Design review of a minibinder against a NimA-like flavoprotein

The target was a NimA-like nitroimidazole reductase from Promicromonosporaceae, an FMN-containing flavoprotein of the pyridoxamine 5'-phosphate oxidase superfamily.

Target sequence: MTQWTSSDTITPLQDDEIWDLLSMIPIGRLATAAAGEPDIFPVNFAVANREIYIKTTPGSKLVEAAVNPKVAFEVDQWGPDFADSVVIKGTVRILDTDAEMAVAEATGLATYTTTEKTEWLRITPTEVSGRRFARAERGE

Starting binder sequence: SFSEENIVKLILTLQKELPGFRPSWYPSDKPGILRFVLSNGSKIDITEDEFDILIDYVEKGDGEKVVKFLGDNFPNFRKQYLN

Folding the sequences together gives this model.
Amino acid sequence: MTQWTSSDTITPLQDDEIWDLLSMIPIGRLATAAAGEPDIFPVNFAVANREIYIKTTPGSKLVEAAVNPKVAFEVDQWGPDFADSVVIKGTVRILDTDAEMAVAEATGLATYTTTEKTEWLRITPTEVSGRRFARAERGE
Amino acid sequence: SFSEENIVKLILTLQKELPGFRPSWYPSDKPGILRFVLSNGSKIDITEDEFDILIDYVEKGDGEKVVKFLGDNFPNFRKQYLN
């Protein structure tokens, strides 16, 4: 093995690989910047139609931060010899139509077992990137 | 192309038959393929022709035929939901 192939240690994920990975990981990180204040929210999420759906509560800090729609969203996973990271830049929308709600509800995203009202957020990607970091080494 | 309204109807029909059915889904890079990612991480790739058959059953209210069709044609679906 030659060590000069350091491009073998960071490789791009293909689009289907990215969306498969997003579909298998239950928790991601939503980064917001309302009024210039950076925040990071760990969130449960679901994937439908290459968009990210998040269920939360009305008046939460997350809903308040979503007034600035520009967001980033990240997931990662780790194996013994690799790490994958997916970053989505996009816009977040607070859902408010029946058609949007039907898509969100069909995800079946598990949340609190309550009859209280919920808020749905949807992230529409503007840029999607995925990377695999493979252990650089001398073989085994 | 796969209409979002019909995809939602299919999922809701399946959830009535199989309450734990909670897939992620997205249109694949492969043309004419709708991918469902099941909760155990396995995948089923549904063609437009298969989707049309499924939607016909959904429109007729025949959720049992939807489940049977998926079990017969997609081993990953059968393994996770039908044993």

All structures and binding effects described here were predicted by computation, and none was measured.

Step 1. The edit p.Ser28Val, in the loop after the binder's first strand, was predicted to be strongly deleterious. Ser28 had formed a hydrogen bond with target Asp16, whereas the variant could not be placed reliably on the target. Valine has no hydroxyl and branches close to the backbone, and either feature may have been a poor fit beside the carboxylate. The starting design remained the running best.

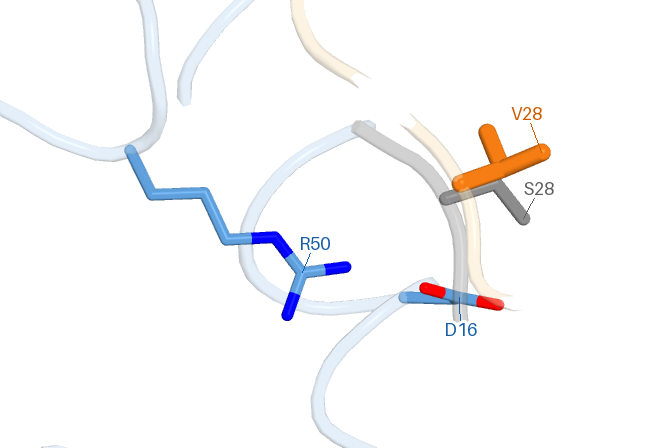
Binder edit p.Ser28Val near target Asp16 and Arg50, with the old side chain in gray, the new one in orange and target residues in blue. In every panel, a dashed line is a polar contact in that particular model; the description keeps to bonds found in a majority of the models.

Step 2. With p.Trp25Gln in the first strand, computed binding went down sharply, and the edit was dropped. Trp25 had packed against target Ala48 and Asn49 while its backbone hydrogen-bonded to those of target Val47 and Asn49. No dependable complex emerged with glutamine. Since glutamine offers the same backbone groups, the broad indole ring probably helped hold this pairing in place.

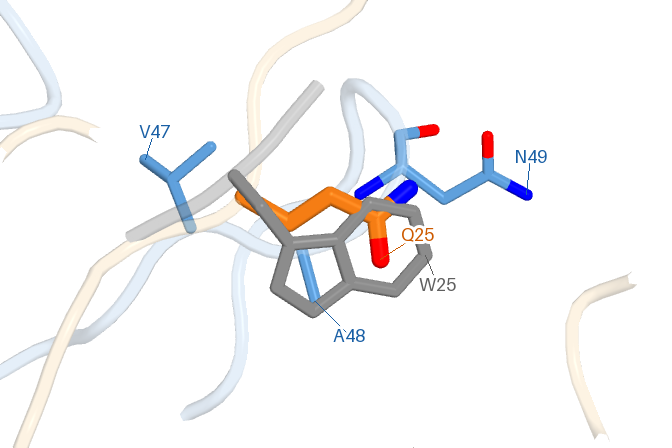
The p.Trp25Gln variant, overlaid on the earlier pose, by target Val47, Ala48 and Asn49.

Step 3. The loop edit p.Asp29Met was heavily disfavored by the calculation and was not kept. Although close to the like charges of target Asp15 and Asp16, binder Asp29 had lain against Asp16, made a backbone hydrogen bond to it and formed a salt bridge with target Arg50. Methionine left the binding mode uncertain, suggesting that the salt bridge was worth more than relief from the nearby repulsion.

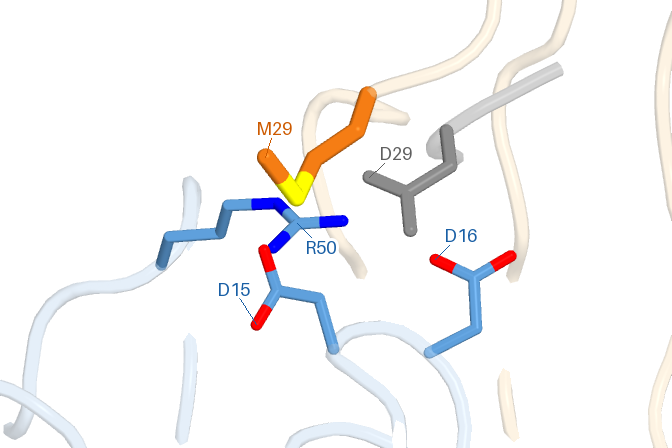
The p.Asp29Met variant in the earlier pose, with target Asp15, Asp16 and Arg50.

Step 4. Together, p.Glu4Ser, p.Gln15Leu and p.Tyr26Met gave much lower predicted affinity and were discarded. In the binder's first helix, Glu4 had hydrogen-bonded to target Asn49 and rested on Val103, and Gln15 had bonded to the backbone of target Ala106. On the first strand, Tyr26 had packed against target Asp16, Trp19 and Arg50, with hydrogen bonds to Asp20 and the Asp16 backbone. The variant had no well-defined position on the target, and no single edit could be blamed.

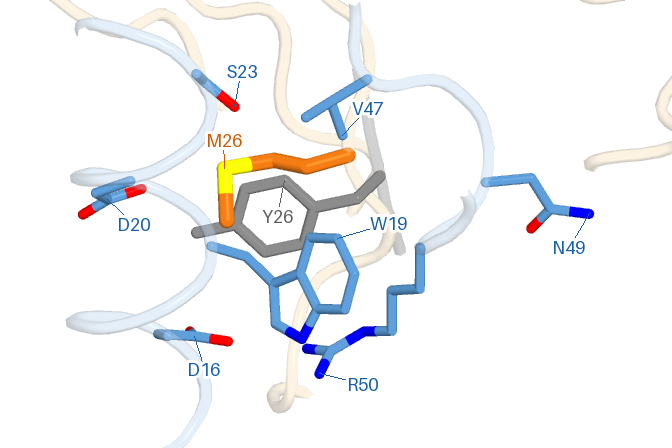
The p.Tyr26Met edit, superimposed on the earlier pose, among target Asp16, Trp19, Asp20 and Arg50.

Step 5. On its own, p.Glu4Arg was predicted to be very harmful, so glutamate stayed. The docking became unreliable, with nothing definite replacing the contacts to target Asn49 and Val103. Arginine is longer, carries the opposite charge and donates hydrogen bonds where glutamate accepts them, so it may have been unable to meet Asn49 in the same way.

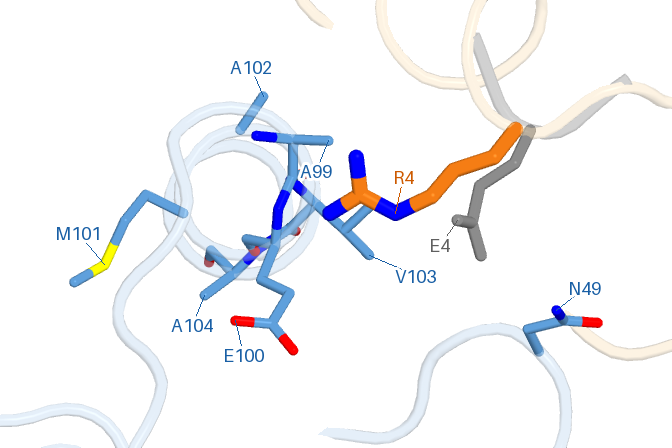
The p.Glu4Arg variant, set in the earlier pose, near target Asn49, Ala102 and Val103.

Step 6. Computed binding fell steeply with p.Gln15Ala, which was rejected. Gln15 had reached from the first helix to the backbone of target Ala106, and the alanine variant found no convincing placement. A lone methyl group was probably too short to span that gap.

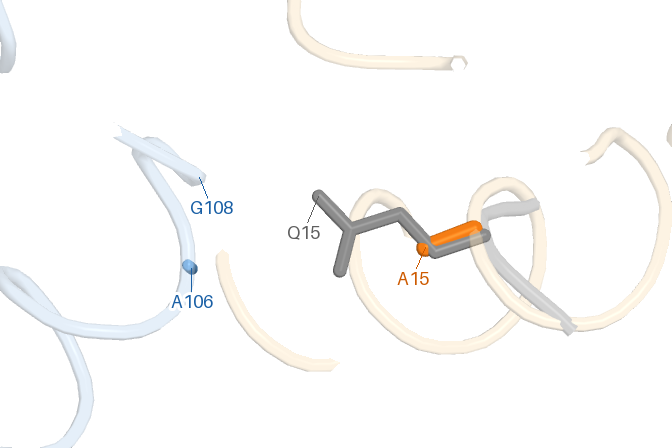
The p.Gln15Ala variant mapped onto the earlier pose, with target Ala106 and Gly108.

Step 7. Predicted affinity was far lower with p.Glu4Gln, and the running best was unchanged. Glutamine has nearly the shape of glutamate and could in principle still bond to target Asn49 and cover Val103, yet the complex was poorly defined. Taken with step 5, this suggested that the carboxylate itself mattered at binder position 4.

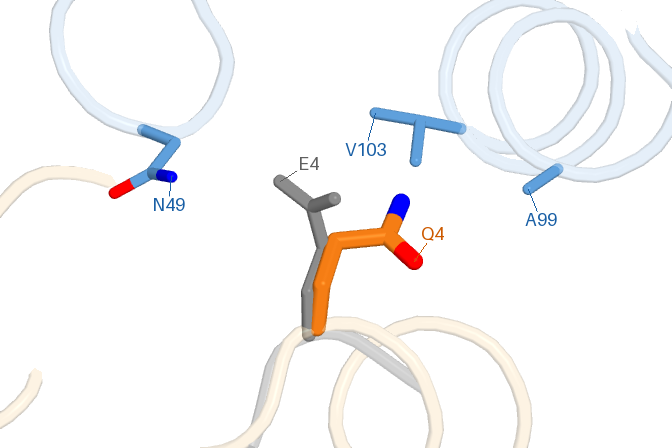
The p.Glu4Gln variant laid over the earlier pose, beside target Asn49, Ala99 and Val103.

Step 8. The calculation strongly disfavored p.Ser28Thr, and serine was retained. Threonine preserved a hydroxyl that might have bonded to target Asp16, but no trustworthy arrangement resulted. Threonine and the valine of step 1 both branch at the beta carbon, so crowding or an altered loop shape was a plausible common cause.

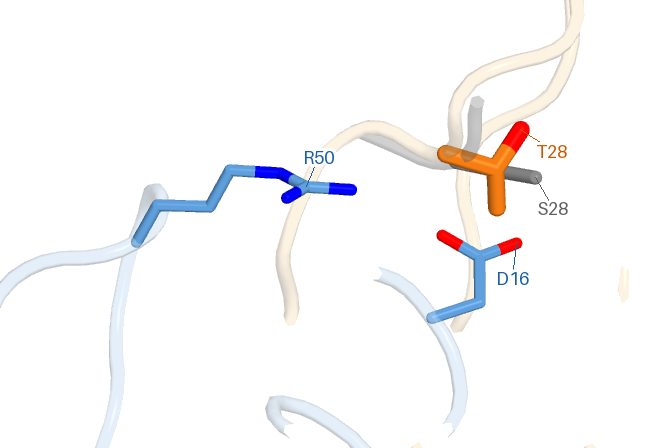
The p.Ser28Thr variant on the earlier pose, next to target Asp16 and Arg50.

Step 9. The edit p.Gln15Val was predicted to be highly deleterious and was set aside. The hydrogen bond to target Ala106 gave way to an unresolved interface. Like alanine, valine lacks the reach of glutamine, and its branching also suits a helix poorly, so it may have weakened both the contact and its support.

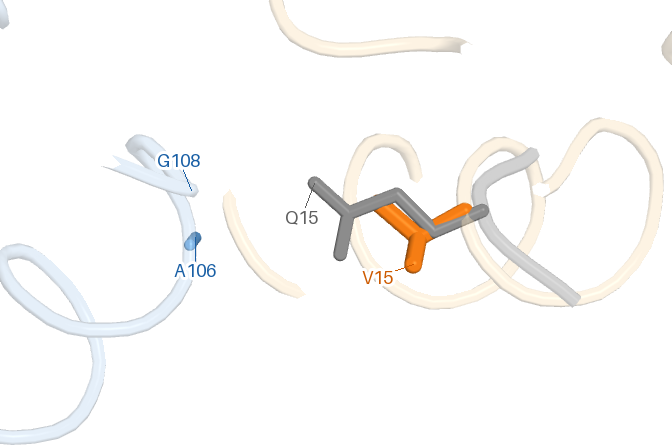
The p.Gln15Val variant, aligned to the earlier pose, near target Ala106 and Gly108.

Step 10. Combining p.Glu4Ser, p.Trp25Asn and p.Pro27Glu sent computed binding far down, leaving the starting design as the running best. Besides changing Glu4 and Trp25, both already sensitive, this replaced a first-strand proline that had packed on target Asn49 and made a backbone hydrogen bond to Arg50. All three binder residues had touched Asn49, which may explain why the variant did not settle on the target, though their shares could not be separated.

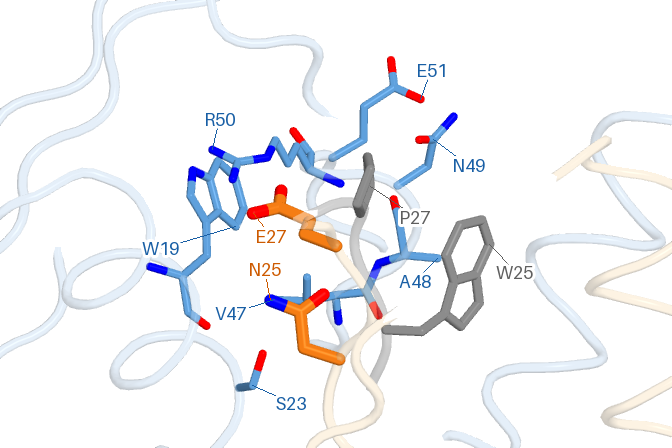
The p.Trp25Asn and p.Pro27Glu edits in the earlier pose, along target Val47, Ala48, Asn49 and Arg50.

Step 11. In the loop before the first strand, p.Pro23Val was predicted to be beneficial, and the variant became the running best. Pro23 had made no consistent target contact, and valine only grazed target Val47 and Thr107. Such light contact hardly explained the gain. Valine favors extended backbones and restores the amide hydrogen that proline lacks, so it may have helped the adjoining strand take shape.

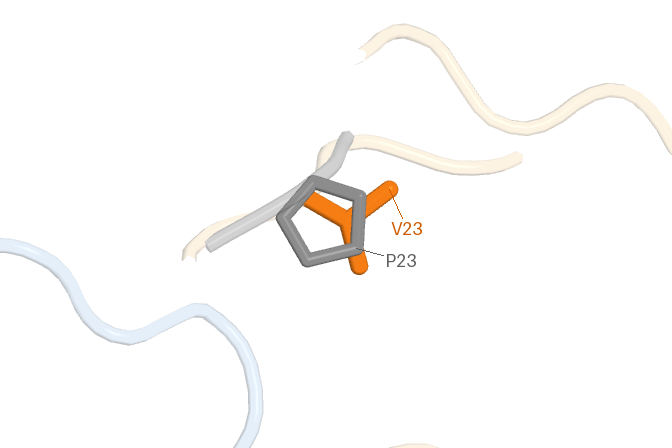
The p.Pro23Val edit, with no target residue near enough to be drawn.

Step 12. The set p.Val23Arg, p.Tyr26Trp and p.Lys79Glu was predicted to be severely harmful and was not adopted. Val23 had only brushed the target, and Lys79, in the fourth helix, had no lasting contact. Tryptophan at 26 remained aromatic but added bulk and removed the hydroxyl available to the target's aspartates. That was a plausible reason for the uncertain docking, although the edits were not separated.

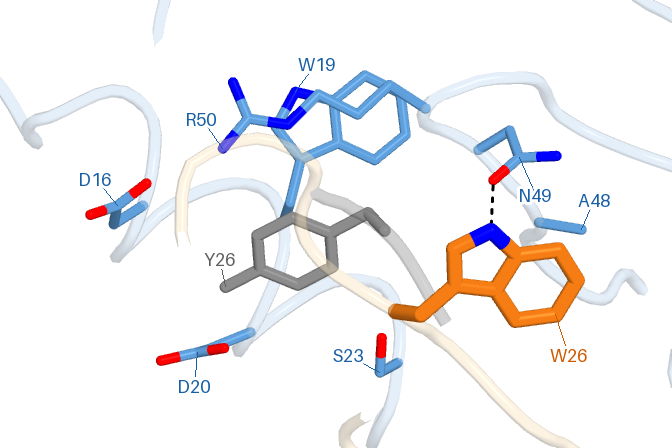
The p.Tyr26Trp edit amid target Asp16, Trp19, Asp20 and Arg50.

Step 13. Predicted affinity was higher with p.Gln15Lys, which joined Val23 in the running best. Lysine packed against target Ala106 in place of glutamine's hydrogen bond, showing that this bond was dispensable in the model. Elsewhere, binder Ile11, Arg22 and Asp29 lost packing on target Ala106, Gly108 and Asp15, respectively, and binder Glu4 came near the like-charged target Glu51. These shifts did not account for the gain. Lysine's length may have supplied the reach that alanine and valine lacked, and its charge may have suited the carbonyls at the end of the target helix.

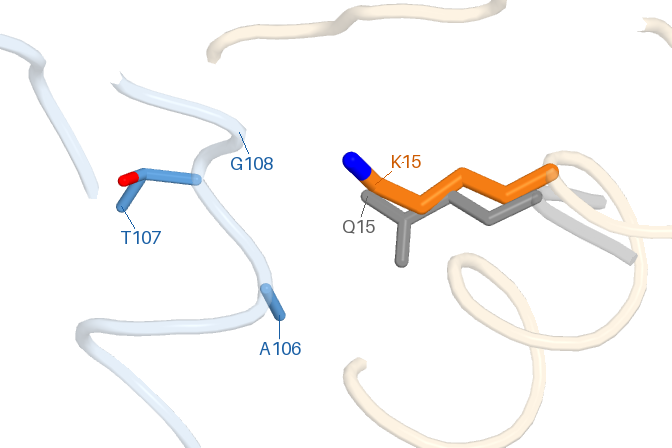
The p.Gln15Lys edit beside target Ala106, Thr107 and Gly108.

Step 14. Applied together, p.Ile11His, p.Lys15Gln and p.Val23Lys were strongly disfavored by the calculation and were abandoned. Lys15 had packed on target Ala106, with Ile11 of the same helix lightly touching it and Val23 skimming target Thr107. The variant had no credible binding mode. Reverting to glutamine presumably gave up the previous gain, but Gln15 had supported a complex before, so polar replacements of the two hydrophobic residues probably contributed.

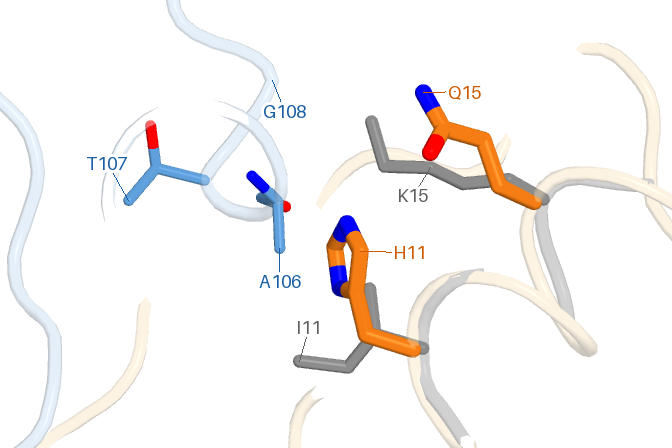
The p.Lys15Gln and p.Ile11His edits, overlaid on the earlier pose, by target Ala106, Thr107 and Gly108.

Step 15. With p.Lys15Leu, p.Ser24Tyr and p.Tyr26Phe, computed binding dropped a long way, and the running best stood. Leucine removed the charge near target Ala106, tyrosine put a large ring where the first strand's small Ser24 had fitted against target Ser23 and Val47, and phenylalanine deleted the Tyr26 hydroxyl. Any of these could have left the complex as ill-defined as it was.

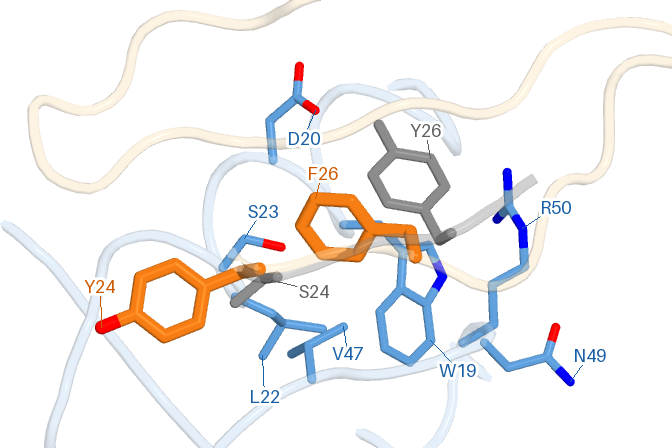
The p.Tyr26Phe and p.Ser24Tyr edits, placed in the earlier pose, near target Trp19, Asp20, Ser23 and Val47.

Step 16. The edits p.Asp29Glu, p.Arg35Gln and p.Lys43Thr were jointly predicted to be very deleterious, and none was kept. Arg35 and Lys43, on the binder's second and third strands, had each formed a salt bridge with target Asp20. Both charges were removed, while the acid that had paired with target Arg50 was lengthened. Disturbing these charge pairs at once probably explained the lack of a reliable fit.

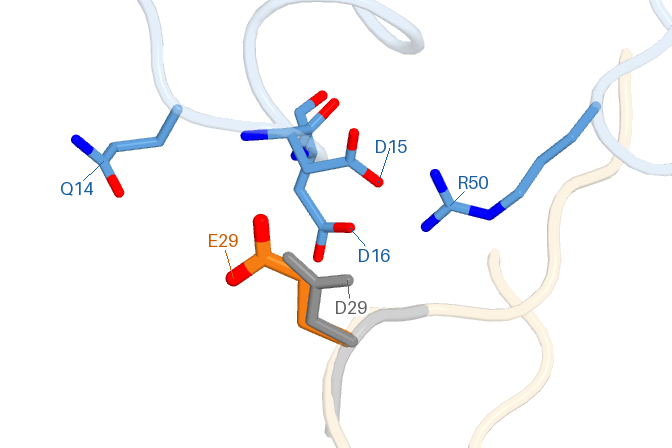
The p.Asp29Glu edit on the earlier pose, with target Asp15, Asp16 and Arg50.

Step 17. Predicted affinity was much lower with p.Ile33Lys in the second strand, so isoleucine stayed. Neither residue contacted the target consistently, and the only interface change was that binder Glu4 no longer lay close to target Glu51. The contacts therefore did not explain the loss. Isoleucine may have supported the binder's sheet in a way that lysine could not.

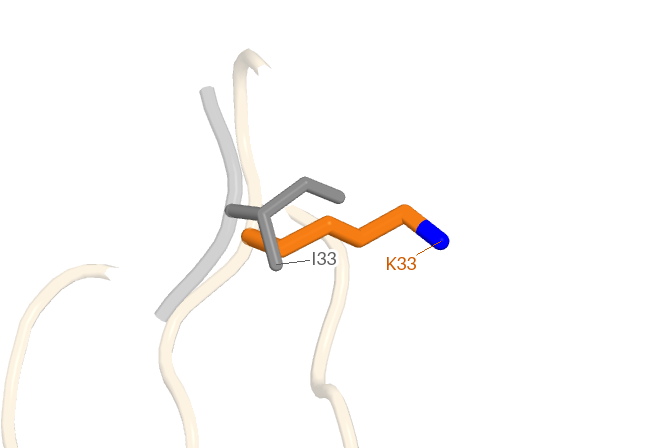
The p.Ile33Lys edit, with no target residue within drawing range.

Step 18. The combination of p.Phe2Pro, p.Phe69Tyr and p.Lys79Glu was predicted to be helpful, and all three entered the running best. These positions, in the N-terminal loop, third helix and fourth helix, had no stable target contact before or after. Binder Pro27 gained packing on target Arg50, hinting at an indirect adjustment that could not be credited to any one edit. Glu79 had also been present in step 12, which made the other two edits the likelier cause of that loss.

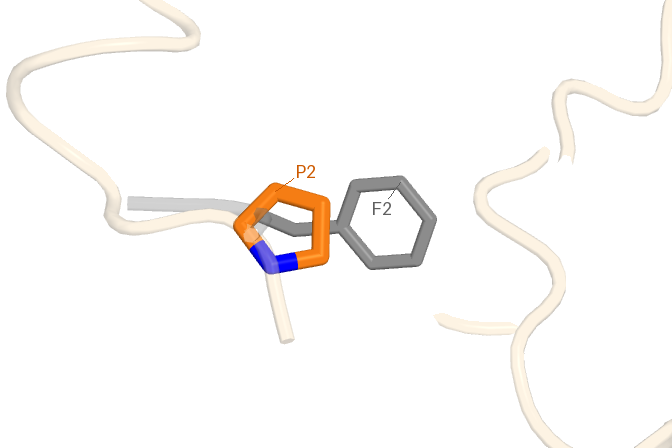
The p.Phe2Pro edit, with no target residue close enough to appear.

Step 19. Computed binding went down heavily with p.Val8Lys, p.Tyr26Arg and p.Ser28Asp, which were not carried forward. Val8, in the first helix, had packed on target Ala102, Val103 and Ala106, a nonpolar patch ill suited to lysine. Arginine removed the Tyr26 ring from target Trp19, and aspartate put a negative charge where Ser28 had bonded to target Asp16. Each could have contributed to the indeterminate placement.

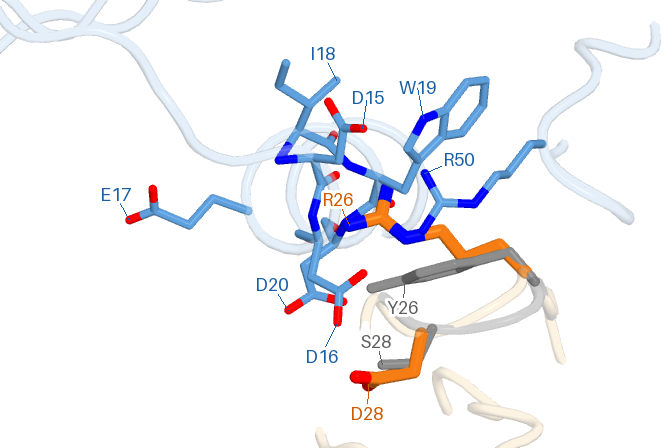
The p.Tyr26Arg and p.Ser28Asp edits, superimposed on the earlier pose, near target Asp16, Trp19, Asp20 and Arg50.

The best design overall came from step 18 and carried p.Phe2Pro, p.Gln15Lys, p.Pro23Val, p.Phe69Tyr and p.Lys79Glu. Its predicted affinity was far higher than that of the start, and its interface was modelled with confidence.

Final binder sequence: SPSEENIVKLILTLKKELPGFRVSWYPSDKPGILRFVLSNGSKIDITEDEFDILIDYVEKGDGEKVVKYLGDNFPNFREQYLN

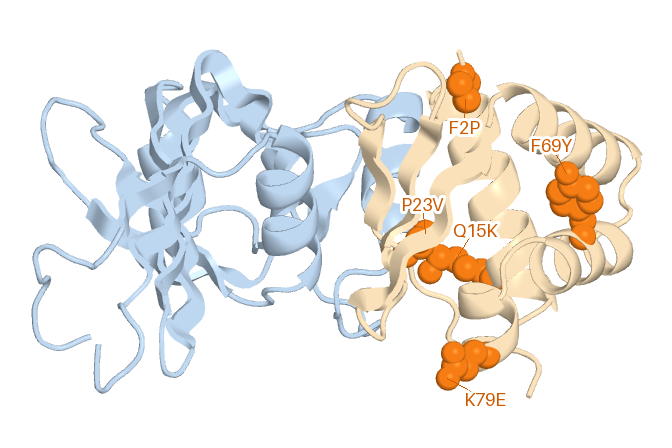
The whole final complex, with the target in pale blue, the binder in pale orange and side chains differing from the start as orange spheres.

Against this target, the predictions favored a binder strand running along target residues 47 to 50, with a large aromatic Trp25 over Ala48 and Asn49. The following loop did best with an unbranched Ser28 bonding to target Asp16 and an acidic Asp29 pairing with target Arg50. The binder's first helix was best served by a carboxylate at position 4 for target Asn49 and a long, positive lysine at 15 against target Ala106. Valine was preferred to proline at binder position 23.

Other preferences rested on the modelled contacts and on combined edits, so they were less certain. These were the ring and hydroxyl of binder Tyr26 for target Asp16, Trp19 and Asp20, a small Ser24 and a rigid Pro27 flanking it on the strand, positive Arg35 and Lys43 for target Asp20, and nonpolar Val8 and Ile11 against the target helix carrying Ala106. The calculations argued against branching at binder position 28, short side chains at 15, loss of the ring at 25, loss of the acid at 4 or 29, and lysine in place of Ile33.